# Editing a nanobody against UPF0102 protein COU86_00570

The target is UPF0102 protein COU86_00570 from Candidatus Roizmanbacteria.

Target sequence: MGKNNLVTGKIGENLSASYLIDHGFEIINRNFYSRWGEIDLIAKKDNKVYFFEVKTRIGTDKGQPYEAVNYYKLIGLKRAINYYLLKNKLNDCKLSLEIISVELNSDKSLKKLKIYQGPEMR

Starting nanobody, numbered sequentially along the chain: QVQLQESGGGLVQAGGSLRLSCAASGSISSSDMMGWYRQAPGKQREFVAISDDKYTVYAGSVKGRFTISRDNAKNTVYLQMNSLEPEDTAVYYCNVLINIQKYWGQGTQVTVSA

Backbone model:
């Protein structure tokens, strides 16, 4: 993977945080690390806790590698989310896992930012 | 606490240039994302340009005409606006995102006449 994708992920995360704040979310944590994985952004809105995974892409080539990486990441992410909820005494709150897709053109101008419903958390 | 103050707005004819400045008071790291947004009458505030210590991102409508830059010694961010068009008319706002908090300036009016 290129270092370009990693650095692009950082600016995509900041764009996502800015977008969430502008749309009424209160961000309560970023880059929450645990031994089970990392949660990119955690926010509250309308008495609900949201966990966001940020995906940033440059250009239009067939991207892809969604299923294998996402599957194992999702297992860790669910464990990290449960840990976060326990640590912060949020076990009774409504919650959602969502994906923020940030697309940049090759010249790094913003092409699209969109939020998708993630897997059901139960 | 961070406070932001914009300056440099005004009236300019199409094709002209303006340079906006935004001075920040308080603690801002060079790695914090600073930027410019704008709001035209009757429209939602829209992204114009942002920068941190490594990368700059522009809205497509201003790429090639606007340049964001920073002077970290002065805690100041600038927006150089060239080839201005009437549709660039708006109140321009400076902001900074520090971790989970976003701070805004009061805005400066830019008016581009035909």
């Amino acid at each position: 993977m290129g270092k370009n994708n990693l650095v692009t992920g950082k600016i995509g995360e900041n764009l996502s945080a800015s977008y969430l704040i502008d749309h009424g979310f209160e961000i309560i944590n970023r880059n929450f690390y645990s031994r089970w994985g990392e949660i990119d952004l955690i926010a509250k809105k309308d008495n609900k806790v949201y966990f966001f995974e940020v995906k940033t892409r440059i250009g239009t080539d067939k991207g892809q590698p969604y299923e294998a990486v996402n599957y194992y990441k999702l297992i860790g992410l669910k464990r990290a989310i449960n840990y976060y909820l326990l640590k912060n005494k949020l076990n009774d709150c409504k919650l959602s896992l969502e994906i923020i897709s940030v697309e940049l053109n090759s010249d790094k101008s913003l092409k699209k930012l969109k939020i998708y419903q993630g897997p059901e958390m139960r | 606490q961070v406070q932001l103050q914009e300056s440099g707005g005004g009236l300019v004819q199409a094709g002209g240039s303006l340079r906006l400045s935004c001075a920040a008071s308080g603690s801002i790291s060079s790695s914090d994302m600073m930027g410019w947004y704008r709001q035209a009458p009757g429209k939602q505030r829209e992204f114009v340009a942002i920068s941190d210590d490594k990368y700059t991102v522009y809205a497509g409508s201003v790429k090639g005409r606007f340049t964001i830059s920073r002077d970290n010694a002065k805690n100041t961010v600038y927006l150089q606006m060239n080839s201005l068009e009437p549709e660039d008319t708006a109140v321009y706002y400076c902001n900074v995102l520090i971790n989970i908090q976003k701070y805004w300036g009061q805005g400066t009016q830019v008016t581009v006449s035909a």

All structures and changes in binding described here come from computation, and none has been measured.

## Round 1: Y55F/L97F

Y55F/L97F brings a large predicted loss. In the starting design, Y55 of CDR2 rests against target V7 and K108, and L97 of CDR3 against target N14. The edits remove a hydroxyl from the first and put a rigid ring at the second. The variant has no reliably modelled complex, so contacts cannot show which edit is responsible. The starting design remains the template, the best design so far and the one on which the next edits are made.

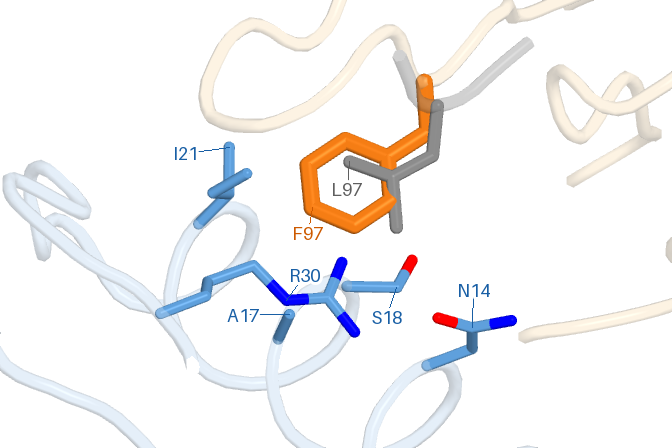
L97F near target N14, A17, S18, I21 and R30, with the old side chain gray, the new one orange and target residues blue. Throughout, dashed lines are the polar contacts of just the one model drawn; the text follows the consensus of the predictions, so the two can differ.

## Round 2: Y55E/I100T

With Y55E/I100T, predicted affinity rises sharply. Like the tyrosine, E55 lies against target V7, but it also reaches I11 and forms a salt bridge with K108. Glutamate plausibly suits this spot because its methylenes can cover nonpolar surface while its carboxylate meets the lysine. In CDR3, the smaller, more polar T100 keeps the contacts that isoleucine made with target I27 and R30. The salt bridge is an attractive explanation, although the two edits are not tested apart. Both enter the template.

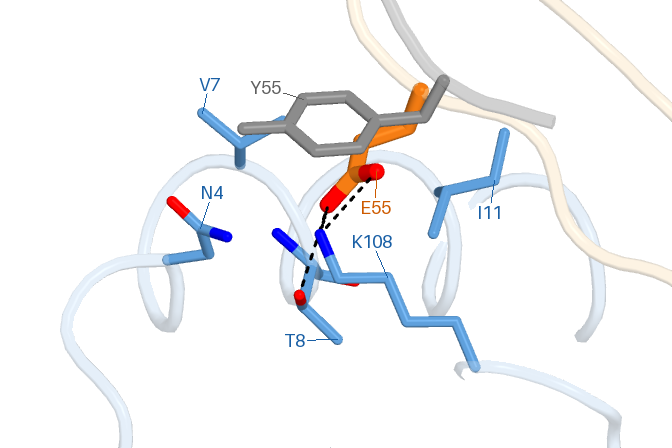
Y55E with target N4, V7, T8, I11 and K108.

## Round 3: E55G/L97V

Computed binding goes down steeply with E55G/L97V, and the nanobody can no longer be placed with confidence. Glycine removes the side chain that touched target V7 and I11 and paired with K108, while valine shortens the one that met N14. Either loss of reach could matter. The template is unchanged.

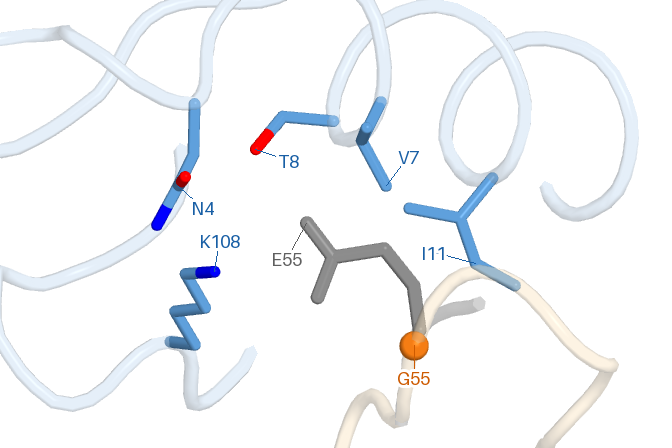
E55G laid onto the earlier design's pose, with target N4, V7, T8, I11 and K108.

## Round 4: D52V

The single edit D52V is predicted to be beneficial. In CDR2, D52 only grazes target I11 and N14. Valine is similarly peripheral, brushing these and K10, and binder I50 actually loses its contacts with target I11 and L15. The contacts therefore do not explain the gain. One possibility is that a nonpolar side chain is easier to shield from water beside this helix than a carboxylate. V52 is carried forward.

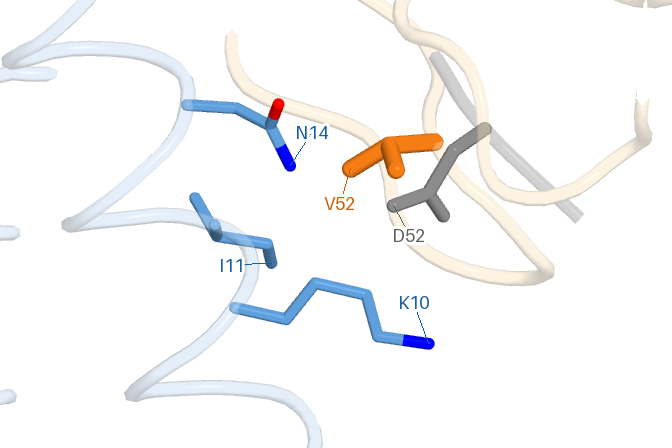
D52V with target K10, I11 and N14.

## Round 5: S31Y/N99K

S31Y/N99K leaves predicted affinity about where it was. S31, in CDR1, skims target K10, and the much larger tyrosine still only skims K10 and N14. In CDR3, K99 preserves the hydrogen bond that N99 made to target R30, which is understandable because the bond uses the binder's backbone. Elsewhere, binder F47 and I50 gain contact with target L15, and I50 with I11, while E55 loses I11. Neither edit is kept.

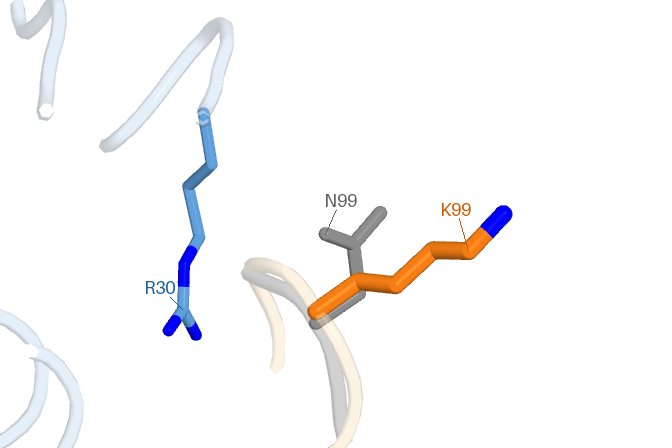
N99K with target R30.

## Round 6: E55Y/K102Q

The modelled interface deteriorates severely under E55Y/K102Q, leaving no dependable pose. In the template, K102 of CDR3 lies along target S18 and I21, hydrogen-bonds to S18 and forms a salt bridge with D22. Glutamine can still make hydrogen bonds but has no charge, and tyrosine at 55 likewise gives up the ion pair with target K108. Removing both charges is a likely cause, though their shares are unknown. The template stands.

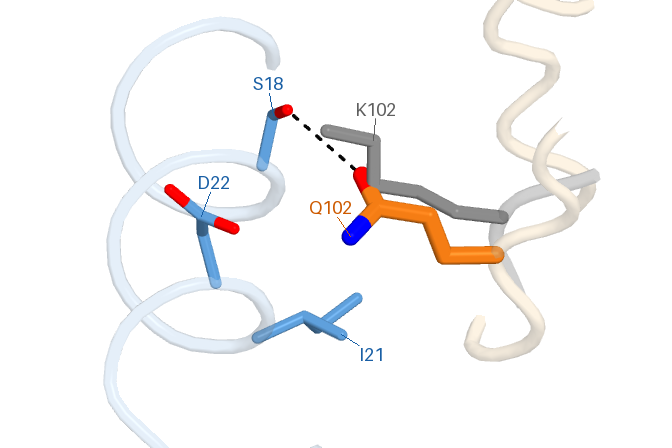
K102Q with target S18, I21 and D22.

## Round 7: V52I/Y58L

V52I/Y58L yields a predicted gain. One carbon larger than valine, I52 turns glancing contact into real packing against target K10 and N14. Also in CDR2, L58 retains the tyrosine's backbone-to-backbone hydrogen bond with target L110, a bond that needs no ring. Binder M33, F47 and I50 all gain contact with target L15. This suggests a closer fit along the helix, but it cannot be credited to either edit alone. Both join the template.

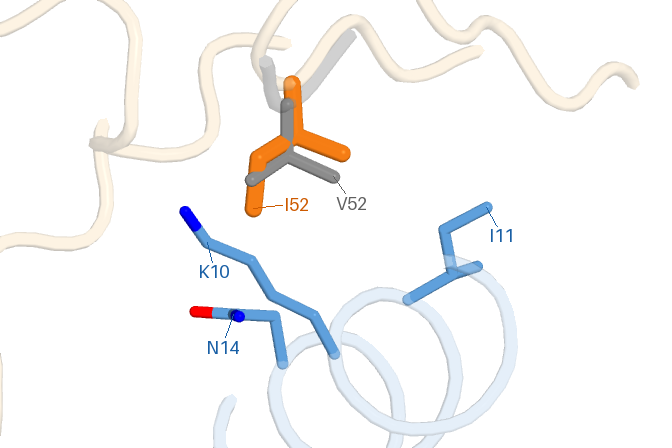
V52I with target K10, I11 and N14.

## Round 8: E55P/N99M

Predicted affinity falls a long way with E55P/N99M. P55 still touches target V7 and I11 but cannot form the salt bridge with K108, while M99 keeps the backbone bond to R30. Nearby, binder D53 loses its salt bridge with target K10, I52 trades K10 for I11, and M33 leaves L15. Nonpolar contact at 55 seems a poor substitute for charge, although proline may also distort the loop and methionine may contribute. The edits are discarded.

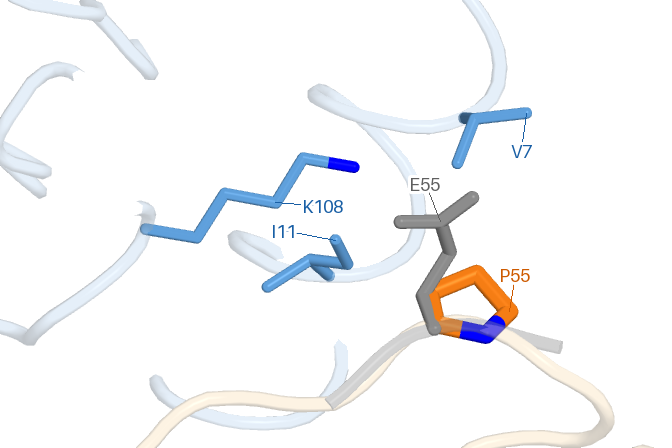
E55P with target V7, I11 and K108.

## Round 9: S31I/N99G

S31I/N99G is predicted to be deleterious. I31 makes no consistent contact with the target, where serine brushed K10, and G99 maintains the backbone bond to R30. Binder I52 gains target I11, but M33 and F47 lose L15, and framework K63 loses S109. Glycine may loosen CDR3, yet the local contacts say little about these more distant changes. The template is retained.

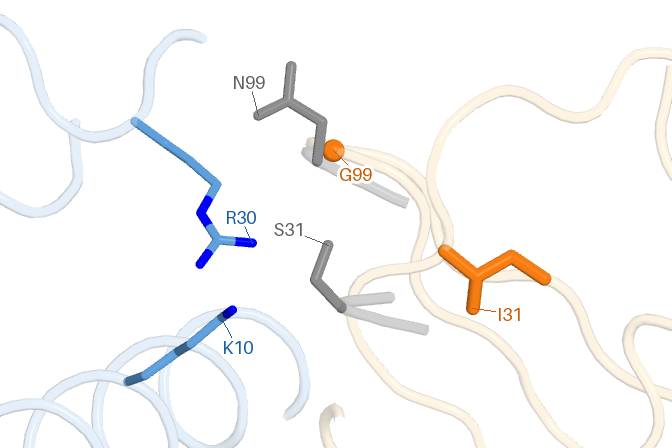
N99G and S31I with target K10 and R30.

## Round 10: L58N/L97Y

For L58N/L97Y, computed binding goes down substantially. N58 keeps the backbone bond with target L110 and adds one with K108. Y97 extends beyond N14, the leucine's partner, to target A17, I21 and R30, and hydrogen-bonds to R30. Binder K63 loses target S109, but the interface otherwise looks richer, so the contacts do not account for the result. Burying polar groups or fitting in a ring may carry costs that new contacts do not repay. Neither edit goes forward.

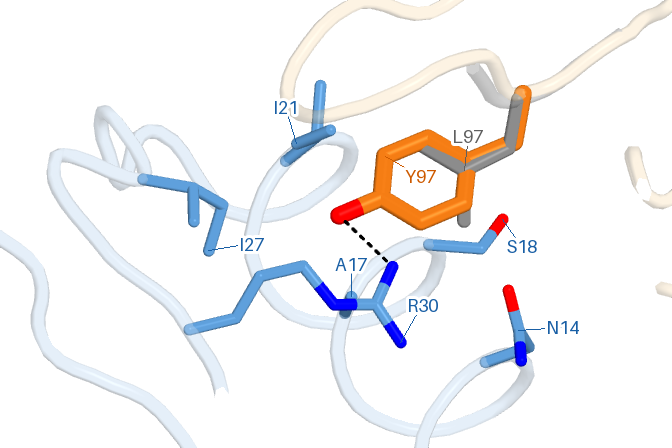
L97Y with target N14, A17, S18, I21, I27 and R30.

## Round 11: V57E/N99F

A heavy predicted loss follows V57E/N99F, with no trustworthy pose. V57 of CDR2 normally nestles against target I11, S109 and L110, a largely nonpolar site where a carboxylate would probably be costly to bury. Position 99 has kept its backbone bond through other substitutions, which makes V57E the likelier cause, though the phenylalanine cannot be cleared. The template stays as it is.

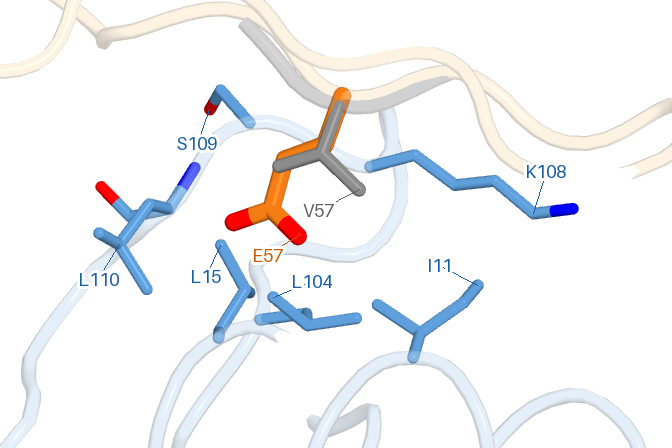
V57E laid onto the earlier design's pose, with target I11, L15, L104, K108, S109 and L110.

## Round 12: T56E/V57Y

The modelled interface deteriorates markedly with T56E/V57Y, and the nanobody shifts on the target. T56 of CDR2 lightly touches target K108, but E56 finds no lasting partner despite its complementary charge. Y57 keeps target I11 while exchanging S109 and L110 for V7 and K108. Binder F47 picks up S109, and I50 and I52 pick up I11, but M33 and F47 lose L15, and framework Y37 loses its hydrogen bond to S18. The ring may be too large for the valine's site. The variant is set aside.

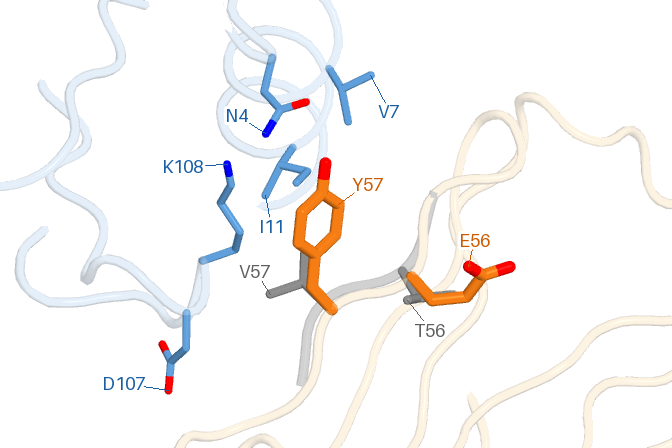
V57Y and T56E, with the old binder laid onto the new pose, near target N4, V7, I11, D107 and K108.

## Round 13: I52L/L97K

I52L/L97K is predicted to be strongly deleterious, and no convincing complex emerges. Leucine moves the branch point of the side chain that lay against target K10 and N14. Lysine at 97 puts a positive charge beside N14 and near target R30, where repulsion is conceivable. It is the more drastic edit, but the effects cannot be separated. The template keeps I52 and L97.

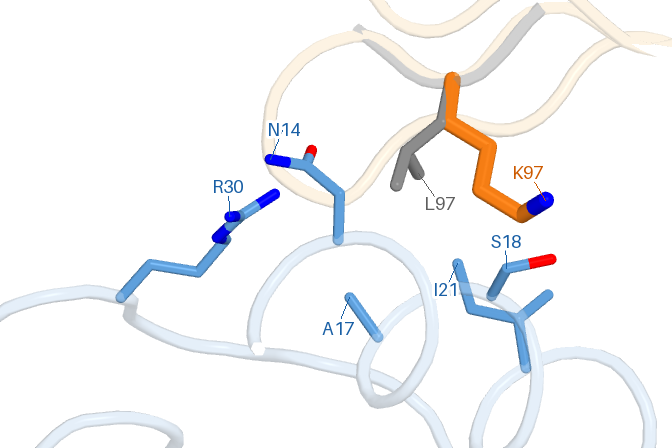
L97K laid onto the earlier design's pose, with target N14, A17, S18, I21 and R30.

## Round 14: T56D/T100I

Predicted affinity falls with T56D/T100I. D56, like threonine, only brushes target K108 and forms no salt bridge. The restored I100 meets target I27 and R30 just as T100 does, and binder M33 loses L15. These small differences leave the decline largely unexplained. It is compatible with a preference for threonine at 100, or with a cost for acid at 56. Both threonines remain.

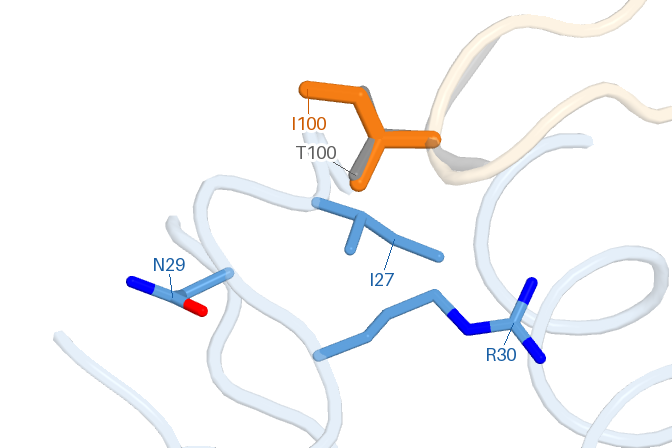
T100I with target I27, N29 and R30.

## Round 15: L97Q/K102N

L97Q/K102N produces a large predicted loss and leaves the binding geometry uncertain. Glutamine makes the contact with target N14 polar. Asparagine is uncharged and much shorter than the lysine that spanned target S18, I21 and D22. Both CDR3 contacts with the helix are probably compromised, and the template is unchanged.

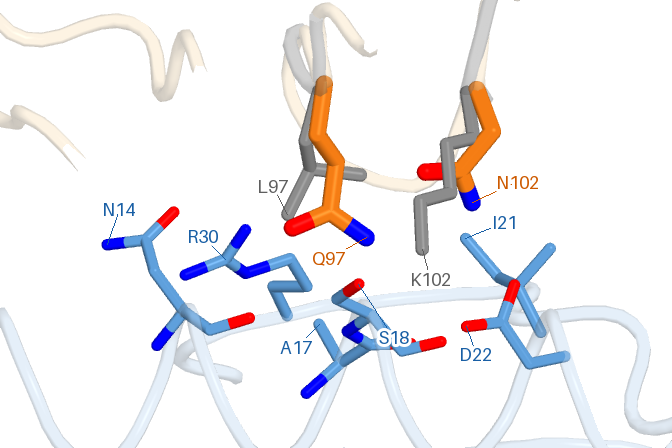
L97Q and K102N laid onto the earlier design's pose, with target N14, A17, S18, I21, D22 and R30.

## Round 16: S31W/V57Y

Computed binding drops sharply for S31W/V57Y, which has no credible pose. Tryptophan adds bulk where serine barely reached target K10, and tyrosine again replaces the valine seated against I11, S109 and L110. A second large loss involving V57Y, with a different partner edit, supports crowding at 57 without proving it. Neither edit is adopted.

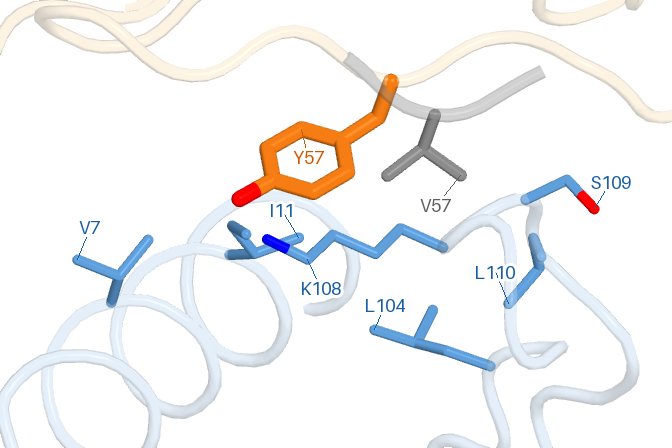
V57Y with target V7, I11, L104, K108, S109 and L110.

## The resulting design

The best design is the template from round 7, which differs from the start by D52I/Y55E/Y58L/I100T. It has a confidently modelled interface and a large predicted gain over the starting nanobody.

Final sequence: QVQLQESGGGLVQAGGSLRLSCAASGSISSSDMMGWYRQAPGKQREFVAISIDKETVLAGSVKGRFTISRDNAKNTVYLQMNSLEPEDTAVYYCNVLINTQKYWGQGTQVTVSA

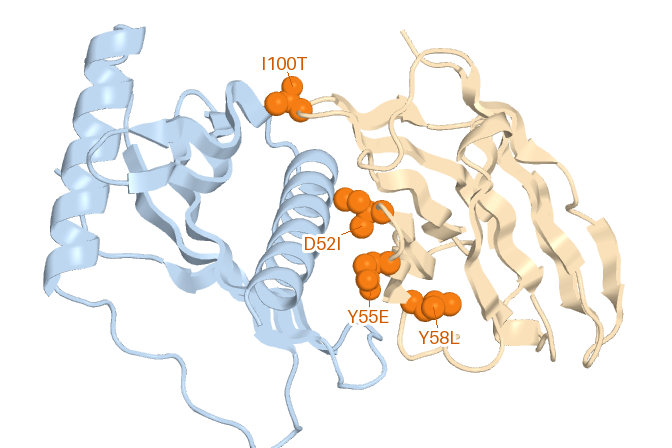
The whole final complex, with the target pale blue, the binder pale orange and side chains that differ from the start as orange spheres.

## What this target wants from a binder

The predictions favor nonpolar cover along the target helix running from V7 to D22, with complementary charges around it. Binder M33, F47 and I50 converge on target L15, and Y37 hydrogen-bonds to S18. Position 52 favors a beta-branched hydrophobic residue over aspartate, with isoleucine reaching K10 and N14. Binder 57 appears to need a compact nonpolar side chain against I11, S109 and L110. At 97, leucine is the choice to keep, since every replacement, whether smaller, aromatic, polar or charged, accompanies a large predicted loss.

The favored charges are binder E55 opposite target K108, D53 opposite K10, and K102 opposite D22. Binder 58 and 99 bond to target L110 and R30 through their backbones, so their side chains can vary without breaking those bonds, though not necessarily without cost. Leucine at 58 and threonine at 100, beside target I27 and R30, belong to the best combination.

The predictions argue against removing the charge at 55 or 102 and against placing a ring or an acid at 57. They show no benefit from enlarging 31 or making 56 acidic. Only D52V is tested alone, so the other preferences are inferences from paired edits or from the modelled contacts.